A nanobody against UPF0102 protein DFP95_101502

The target is UPF0102 protein DFP95_101502: MGEDSSYRLSPSPASAKNSRAAVGKAGEEVAAAHLLQSGYSVEARNWRCRSGEIDLIALDGTTLVVVEVRSRTNPTRFGTAVEAVTPRKCRQVRELATIYLKQRGNAPRSIRFDVVAVTFRDDGSVMEIKHIEGAF

The starting nanobody is: QVQLQESGGGLVQAGGSLRLSCVASGRTLEDALNVWFRQAPGKERKFVAAIAGGVTIYAESVKGRFTISRDNAKNTVHLQMNSLKPEDTAVYYCHSLALGKYNQYWGKGTQVTVSS

Predicted starting complex, target first:
Amino acid sequence: MGEDSSYRLSPSPASAKNSRAAVGKAGEEVAAAHLLQSGYSVEARNWRCRSGEIDLIALDGTTLVVVEVRSRTNPTRFGTAVEAVTPRKCRQVRELATIYLKQRGNAPRSIRFDVVAVTFRDDGSVMEIKHIEGAF
Amino acid sequence: QVQLQESGGGLVQAGGSLRLSCVASGRTLEDALNVWFRQAPGKERKFVAAIAGGVTIYAESVKGRFTISRDNAKNTVHLQMNSLKPEDTAVYYCHSLALGKYNQYWGKGTQVTVSS
């Protein structure tokens, strides 16, 4: 898997709008494309219910994969996105997955919880995509 | 009902160019992750390129030769294919993933044949 998707994030809107929200949206878009490039199918993007939201739900063969996406533009100061995922967030995502599975109706053969961490350079290009299978 | 229709395929000599188009009806492509896949005879469908918001991603085998773009006014996604090689011969499929559950759509595909 090439890390060098060197095409930059469309600029300007980030500087004119909430940069954090724009980076988060871009990260989710990159993560979804990464999954497709890696041979997954994507079953849902930004699935929502009363209790919250799951960023991505995908299939890796017969395994249903619930993906939490972490995005940042500062690669040097702090740890990986995995280090930023709190136990509370992990519990929340697992609870949301239970609700999703009830609505789905068909149980998958297995379920996995992954993190996809996307780091952008200051110019908006993708610096790194780190995909951590079974992260929680 | 959402429908995707590809066009622009055909026969071209190696080194030539083609421009594929995917026009959507029933839903805007602007908010979706839009993807081109291709499937060569006897092989599995493979990722070619994706565009979402301001982000584009390319398979390594097409980087520098293909460019994905979106025309929101015409609700159309394009794939500009330059420097075509016989290995690019495949049926090209447009794929669109809208937000939410099961909001994904496939076109019927367009044949691209690159002769030596």

All structures and outcomes here are computed rather than measured, with each effect judged by comparing predicted interfaces.

The variant G100A+K101L comes out behind the starting design in the prediction. In the binder's CDR3 loop, G100 originally shares a backbone hydrogen bond with target R45, while K101 lies against target W47 and Y100. Glycine may allow a backbone shape that alanine resists, but the variant has no reliable placement on the target, and either swap could be responsible.

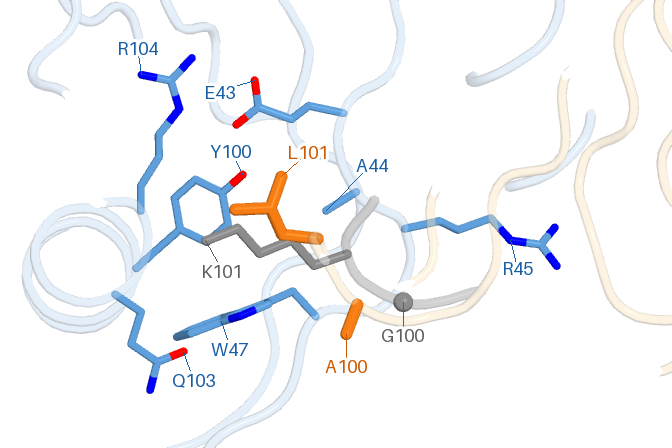
K101L and G100A are shown near target R45, W47 and Y100, with old side chains gray, new ones orange and target residues blue. These views use one predicted model apiece and draw its polar contacts as dashes; some don't hold up in repeat predictions, and the text doesn't count them.

With A98S+Q104R, predicted binding is weaker. Binder A98 only grazes target R45, and Q104 hydrogen-bonds to the backbone of target V42. The longer arginine might lose that bond, or serine might crowd the loop, though no dependable complex emerges to show either.

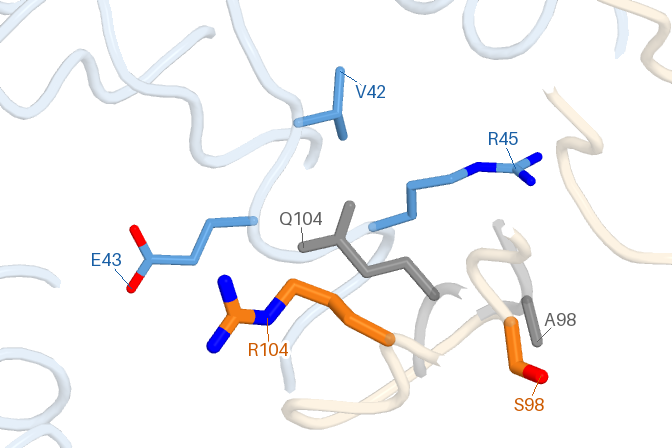
Q104R and A98S appear with target V42, E43 and R45.

L33F+L99A is expected to hurt badly. Binder L33, in CDR1, rests against target helix residues A32, A33 and L36, and binder L99 covers target R45 and N46. The new contacts are uncertain, but a rigid ring may fit the helix poorly while alanine gives up packing surface.

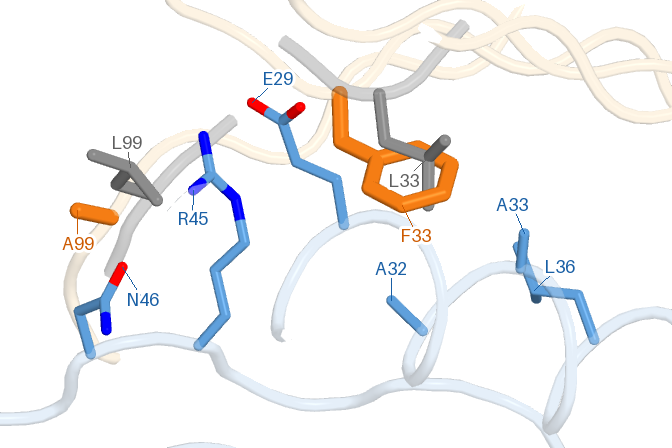
L33F and L99A are drawn with target A32, A33, L36, R45 and N46.

I57S+K101Y weakens predicted binding and leaves the binder's position unsettled. I57, in CDR2, covers target V30 and A33, a nonpolar patch that a small, polar serine probably suits less well. Tyrosine in place of lysine beside target W47 and Y100 may also contribute.

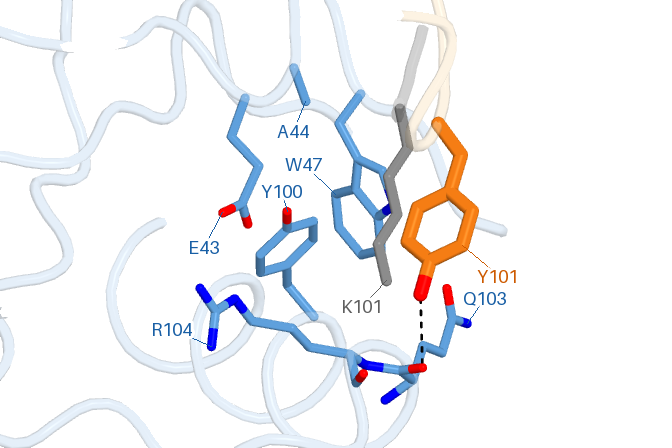
K101Y is shown near target E43, W47 and Y100.

A52F+I57G falls behind in the prediction. Binder A52 sits against target E29, on the helix that I57 also touches. No trustworthy arrangement is found, but glycine has no side chain to cover target V30 and A33, and phenylalanine may be awkward beside the glutamate.

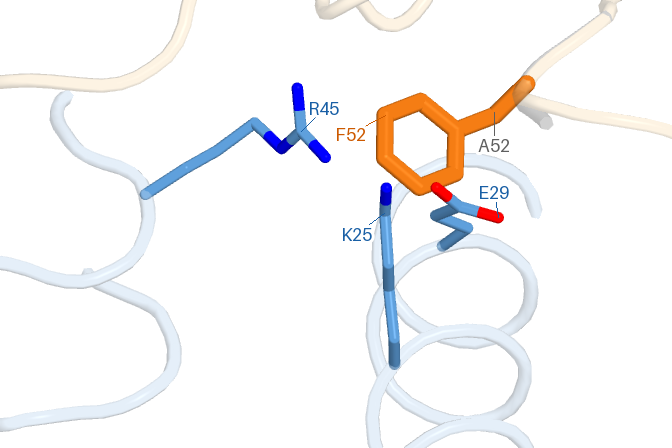
A52F, laid onto the earlier design's pose, appears with target K25, E29 and R45.

For A52N+G54T, predicted binding is much weaker. Before the swaps, binder A52 meets target E29, and G54 brushes target Y7, R8, S10 and E29. Branched threonine could strain a turn that glycine makes easily, although the variant's structure is too uncertain to confirm this.

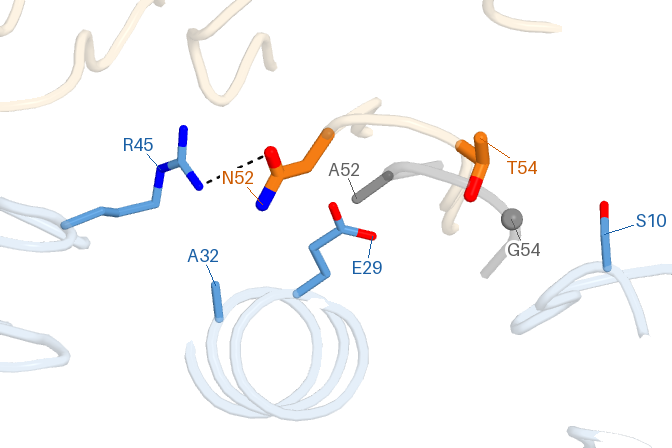
A52N and G54T are drawn with target S10, E29, A32 and R45.

A98V+Y102M is expected to hurt. Binder Y102 lies against target E43, and their backbones share a hydrogen bond. Methionine could in principle keep that bond, so the cost may lie in altered packing, or in valine's bulk where A98 skims target R45. The new contacts cannot be assigned.

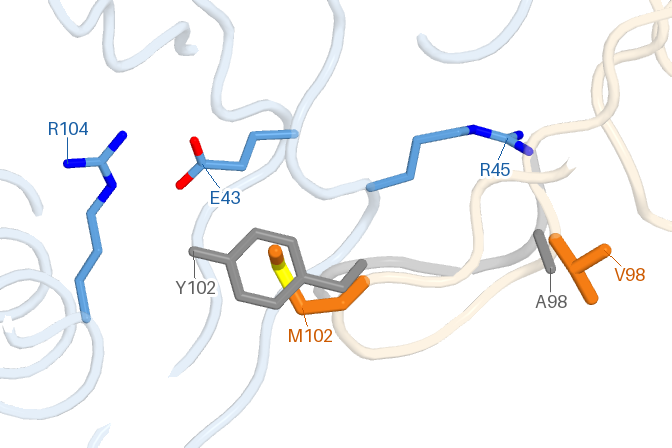
Y102M and A98V, laid onto the earlier design's pose, appear with target E43, R45 and R104.

L33F+V55L comes out far behind in the prediction, without a credible bound arrangement. Both swaps enlarge side chains facing the target helix, L33 at target A32, A33 and L36, and V55 at target V30. A second large loss involving L33F casts suspicion on the ring without isolating it.

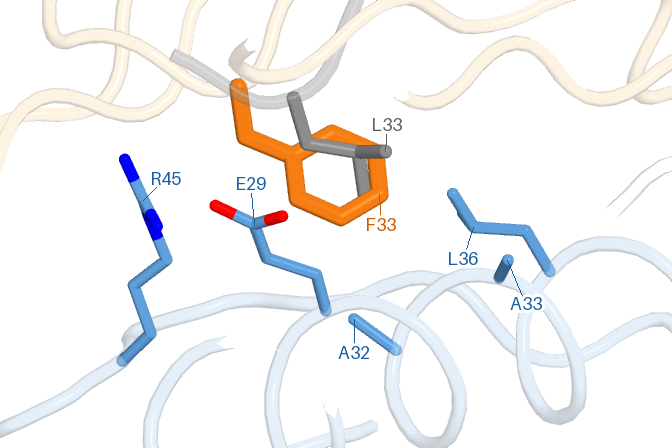
L33F is shown with target A32, A33 and L36.

With T56I+K101L, predicted binding is stronger, and this becomes the best design so far. Binder L101 keeps lysine's contacts with target W47 and Y100 and adds target E43 and A44, while binder L97 gains target L36. Position 56 goes from brushing target S5 and Y7 to having no consistent partner. Leucine plausibly suits the aromatic patch better than a charged lysine, though I56 could help indirectly. The result also points to G100A as the likelier problem in the first variant.

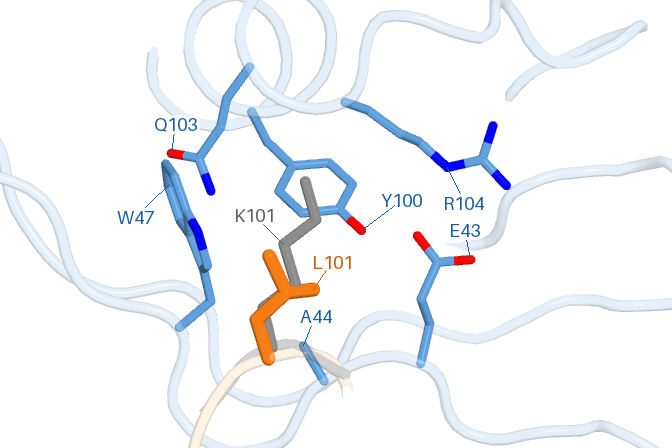
K101L is drawn with target E43, A44, W47 and Y100.

V35I+Q104N is expected to hurt greatly relative to this new design. Binder V35 makes only glancing contact with target L36, as Q104 now does with target V42 and E43. The variant cannot be placed reliably, and such light contacts do not explain so large a loss.

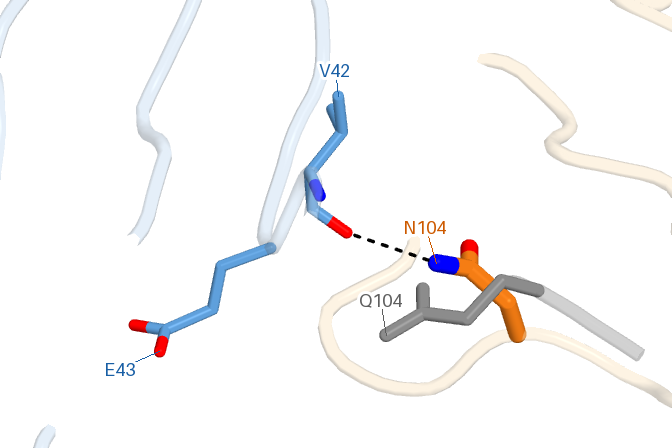
Q104N appears beside target V42 and E43.

L97I+L101Y comes out behind in the prediction. Binder I97 retains target V42 and the backbone hydrogen bond to target R45, but trades packing against L36 for R45. Binder Y101 keeps target W47 and reaches Q103, while losing E43, A44 and Y100. Elsewhere, binder L33 moves from target A33 to L36 and R45, binder V55 moves from target A26 to Y7, and binder F37 loses target L36. The two leucines seem to fit better than other hydrophobic shapes.

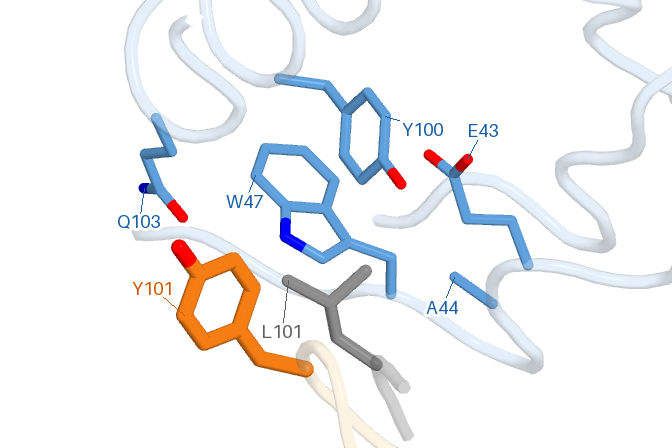
L101Y is shown with target E43, A44, W47, Y100 and Q103.

Predicted binding is far weaker with V55M+L97W. Binder V55 touches target A26 and V30, while L97 nestles against target L36 and V42. Tryptophan may be too large for that space, and methionine too long for the helix face, but no settled complex separates these possibilities.

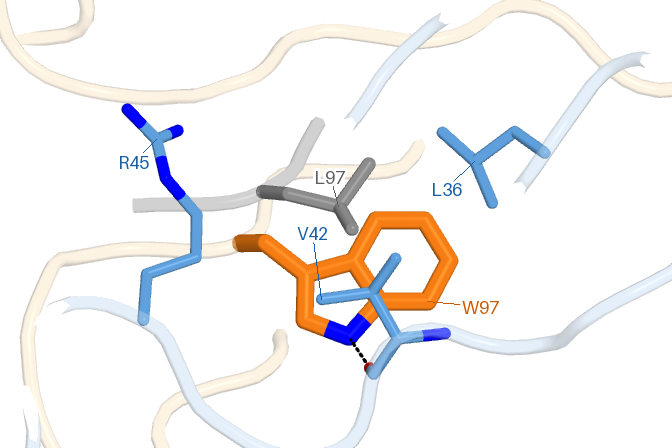
L97W is drawn with target L36, V42 and R45.

A52F+G100Q is expected to hurt severely, and its contacts are unresolved. It places a ring where A52 meets target E29 and replaces the glycine that bonds to the backbone of target R45. Both positions have figured in earlier losses, so crowding, loop strain or both may be involved.

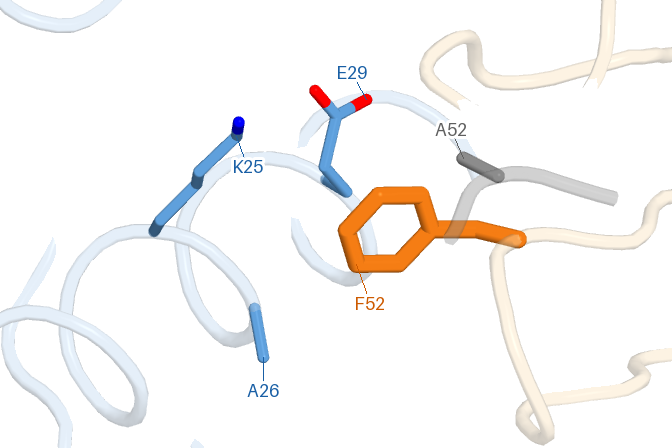
A52F appears with target K25, A26 and E29.

V55R+G100D lands far behind in the prediction, with no clear binding geometry. Arginine brings charge to the nonpolar contact with target A26 and V30. Aspartate might seem a natural partner for target R45, but the existing bond there joins backbones and may depend on glycine's flexibility.

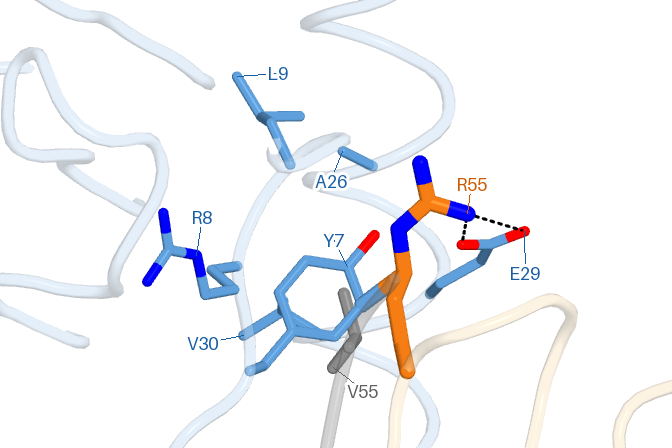
V55R is shown near target Y7, A26, E29 and V30.

I57M+Q104F makes predicted binding much stronger, and both swaps join the best design so far. Binder I57 touches target V30 beforehand, whereas M57 lies against target A33. F104, like the glutamine it replaces, only skims target V42 and E43, and binder L101 loses target E43. Flexible methionine may settle better along the helix, but these modest changes explain neither the size of the gain nor which swap supplies it.

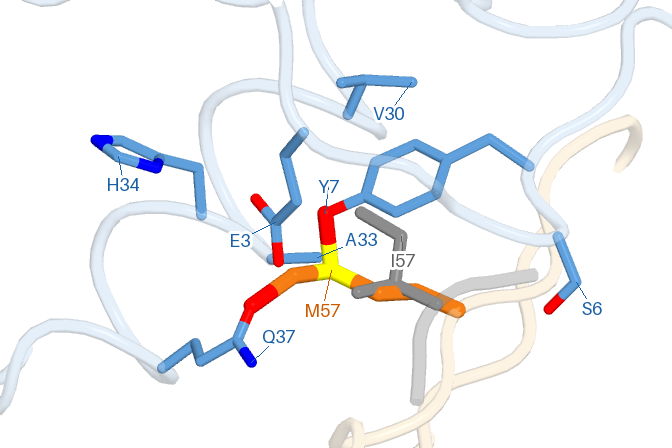
I57M is drawn with target V30, A33, H34 and Q37.

A52L+Y102P leaves predicted binding about the same and is not carried forward. Binder L52 keeps target E29 and adds R45. Proline, which has no backbone amide hydrogen, loses tyrosine's bond to target E43 and rests instead against target A44, W47 and Y100. The binder shifts, so that its L33 exchanges target A32 and A33 for L36 and R45, its V35 gains target L36, and its V55 loses target A26. Gains and losses appear to cancel.

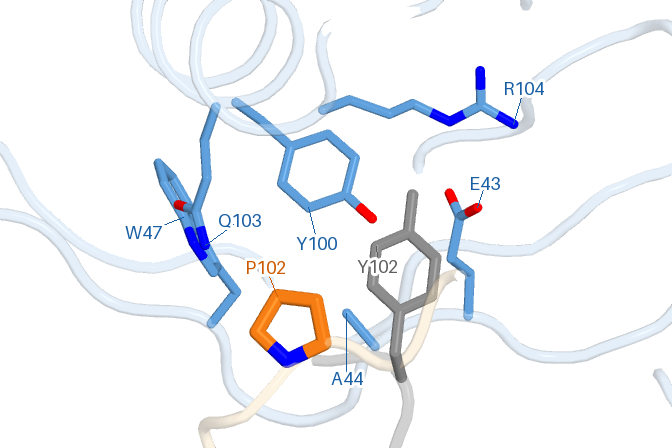
Y102P appears with target E43, A44, W47 and Y100.

L33Y+M57F is expected to hurt considerably. Binder L33 lies on target A32 and A33, and M57 shares the latter. The variant has no dependable placement, but two rings may overcrowd this close approach to the helix, in keeping with the losses involving L33F.

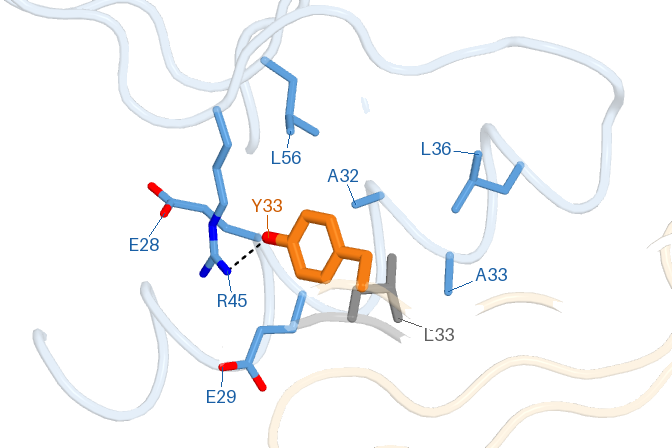
L33Y is shown with target E29, A32, A33 and L36.

V55P+A98G comes out ahead in the prediction and is kept. Binder P55 touches the same target residues as valine, A26, E29 and V30, and G98 grazes target R45 just as alanine does. The contacts therefore offer no explanation. Proline may steady CDR2, or glycine may let CDR3 relax.

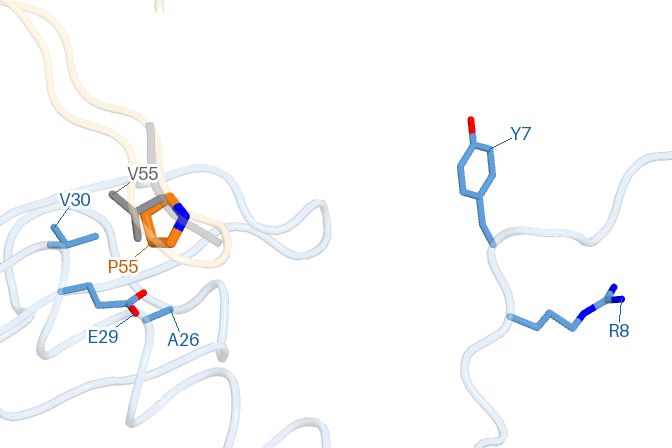
V55P is drawn with target A26, E29 and V30.

The best design overall carries V55P+T56I+I57M+A98G+K101L+Q104F, with a confidently modelled interface and much stronger predicted binding than the start. Its sequence is: QVQLQESGGGLVQAGGSLRLSCVASGRTLEDALNVWFRQAPGKERKFVAAIAGGPIMYAESVKGRFTISRDNAKNTVHLQMNSLKPEDTAVYYCHSLGLGLYNFYWGKGTQVTVSS

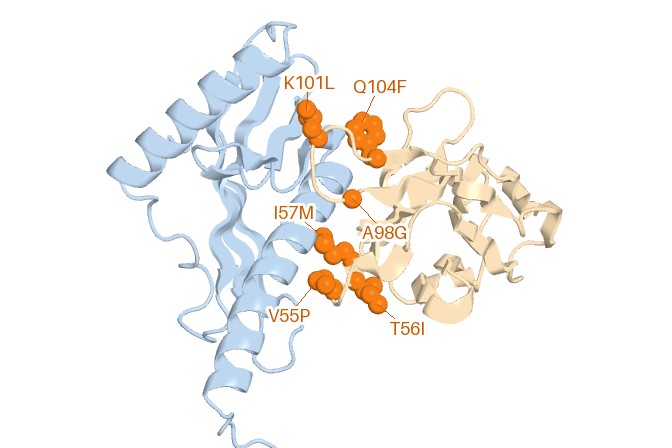
The whole final complex shows the target in pale blue, the binder in pale orange and the side chains changed from the start as orange spheres.

Against this target, the predictions favor nonpolar cover for the helix running from A26 to Q37. Binder L33 meets target A32 and A33, binder P55 meets target A26, E29 and V30, and binder M57 meets target V30, A33 and H34. Binder A52 adds a contact with target E29, and the framework's F37 and F47 cover target L36.

Along the neighboring target strand, they favor backbone hydrogen bonds from binder L97 and G100 to target R45, and from binder Y102 to target E43. Leucines at binder positions 97, 99 and 101 supply the packing, alongside glycine at 98 and phenylalanine at 104, which in the final design lies against target E43.

The predictions argue against aromatic rings at binder positions 33, 52, 97 and 101, long side chains at 55, very small ones at 57, and replacing G100. Because every swap is tested with a partner, these preferences are inferences from pairs rather than isolated effects.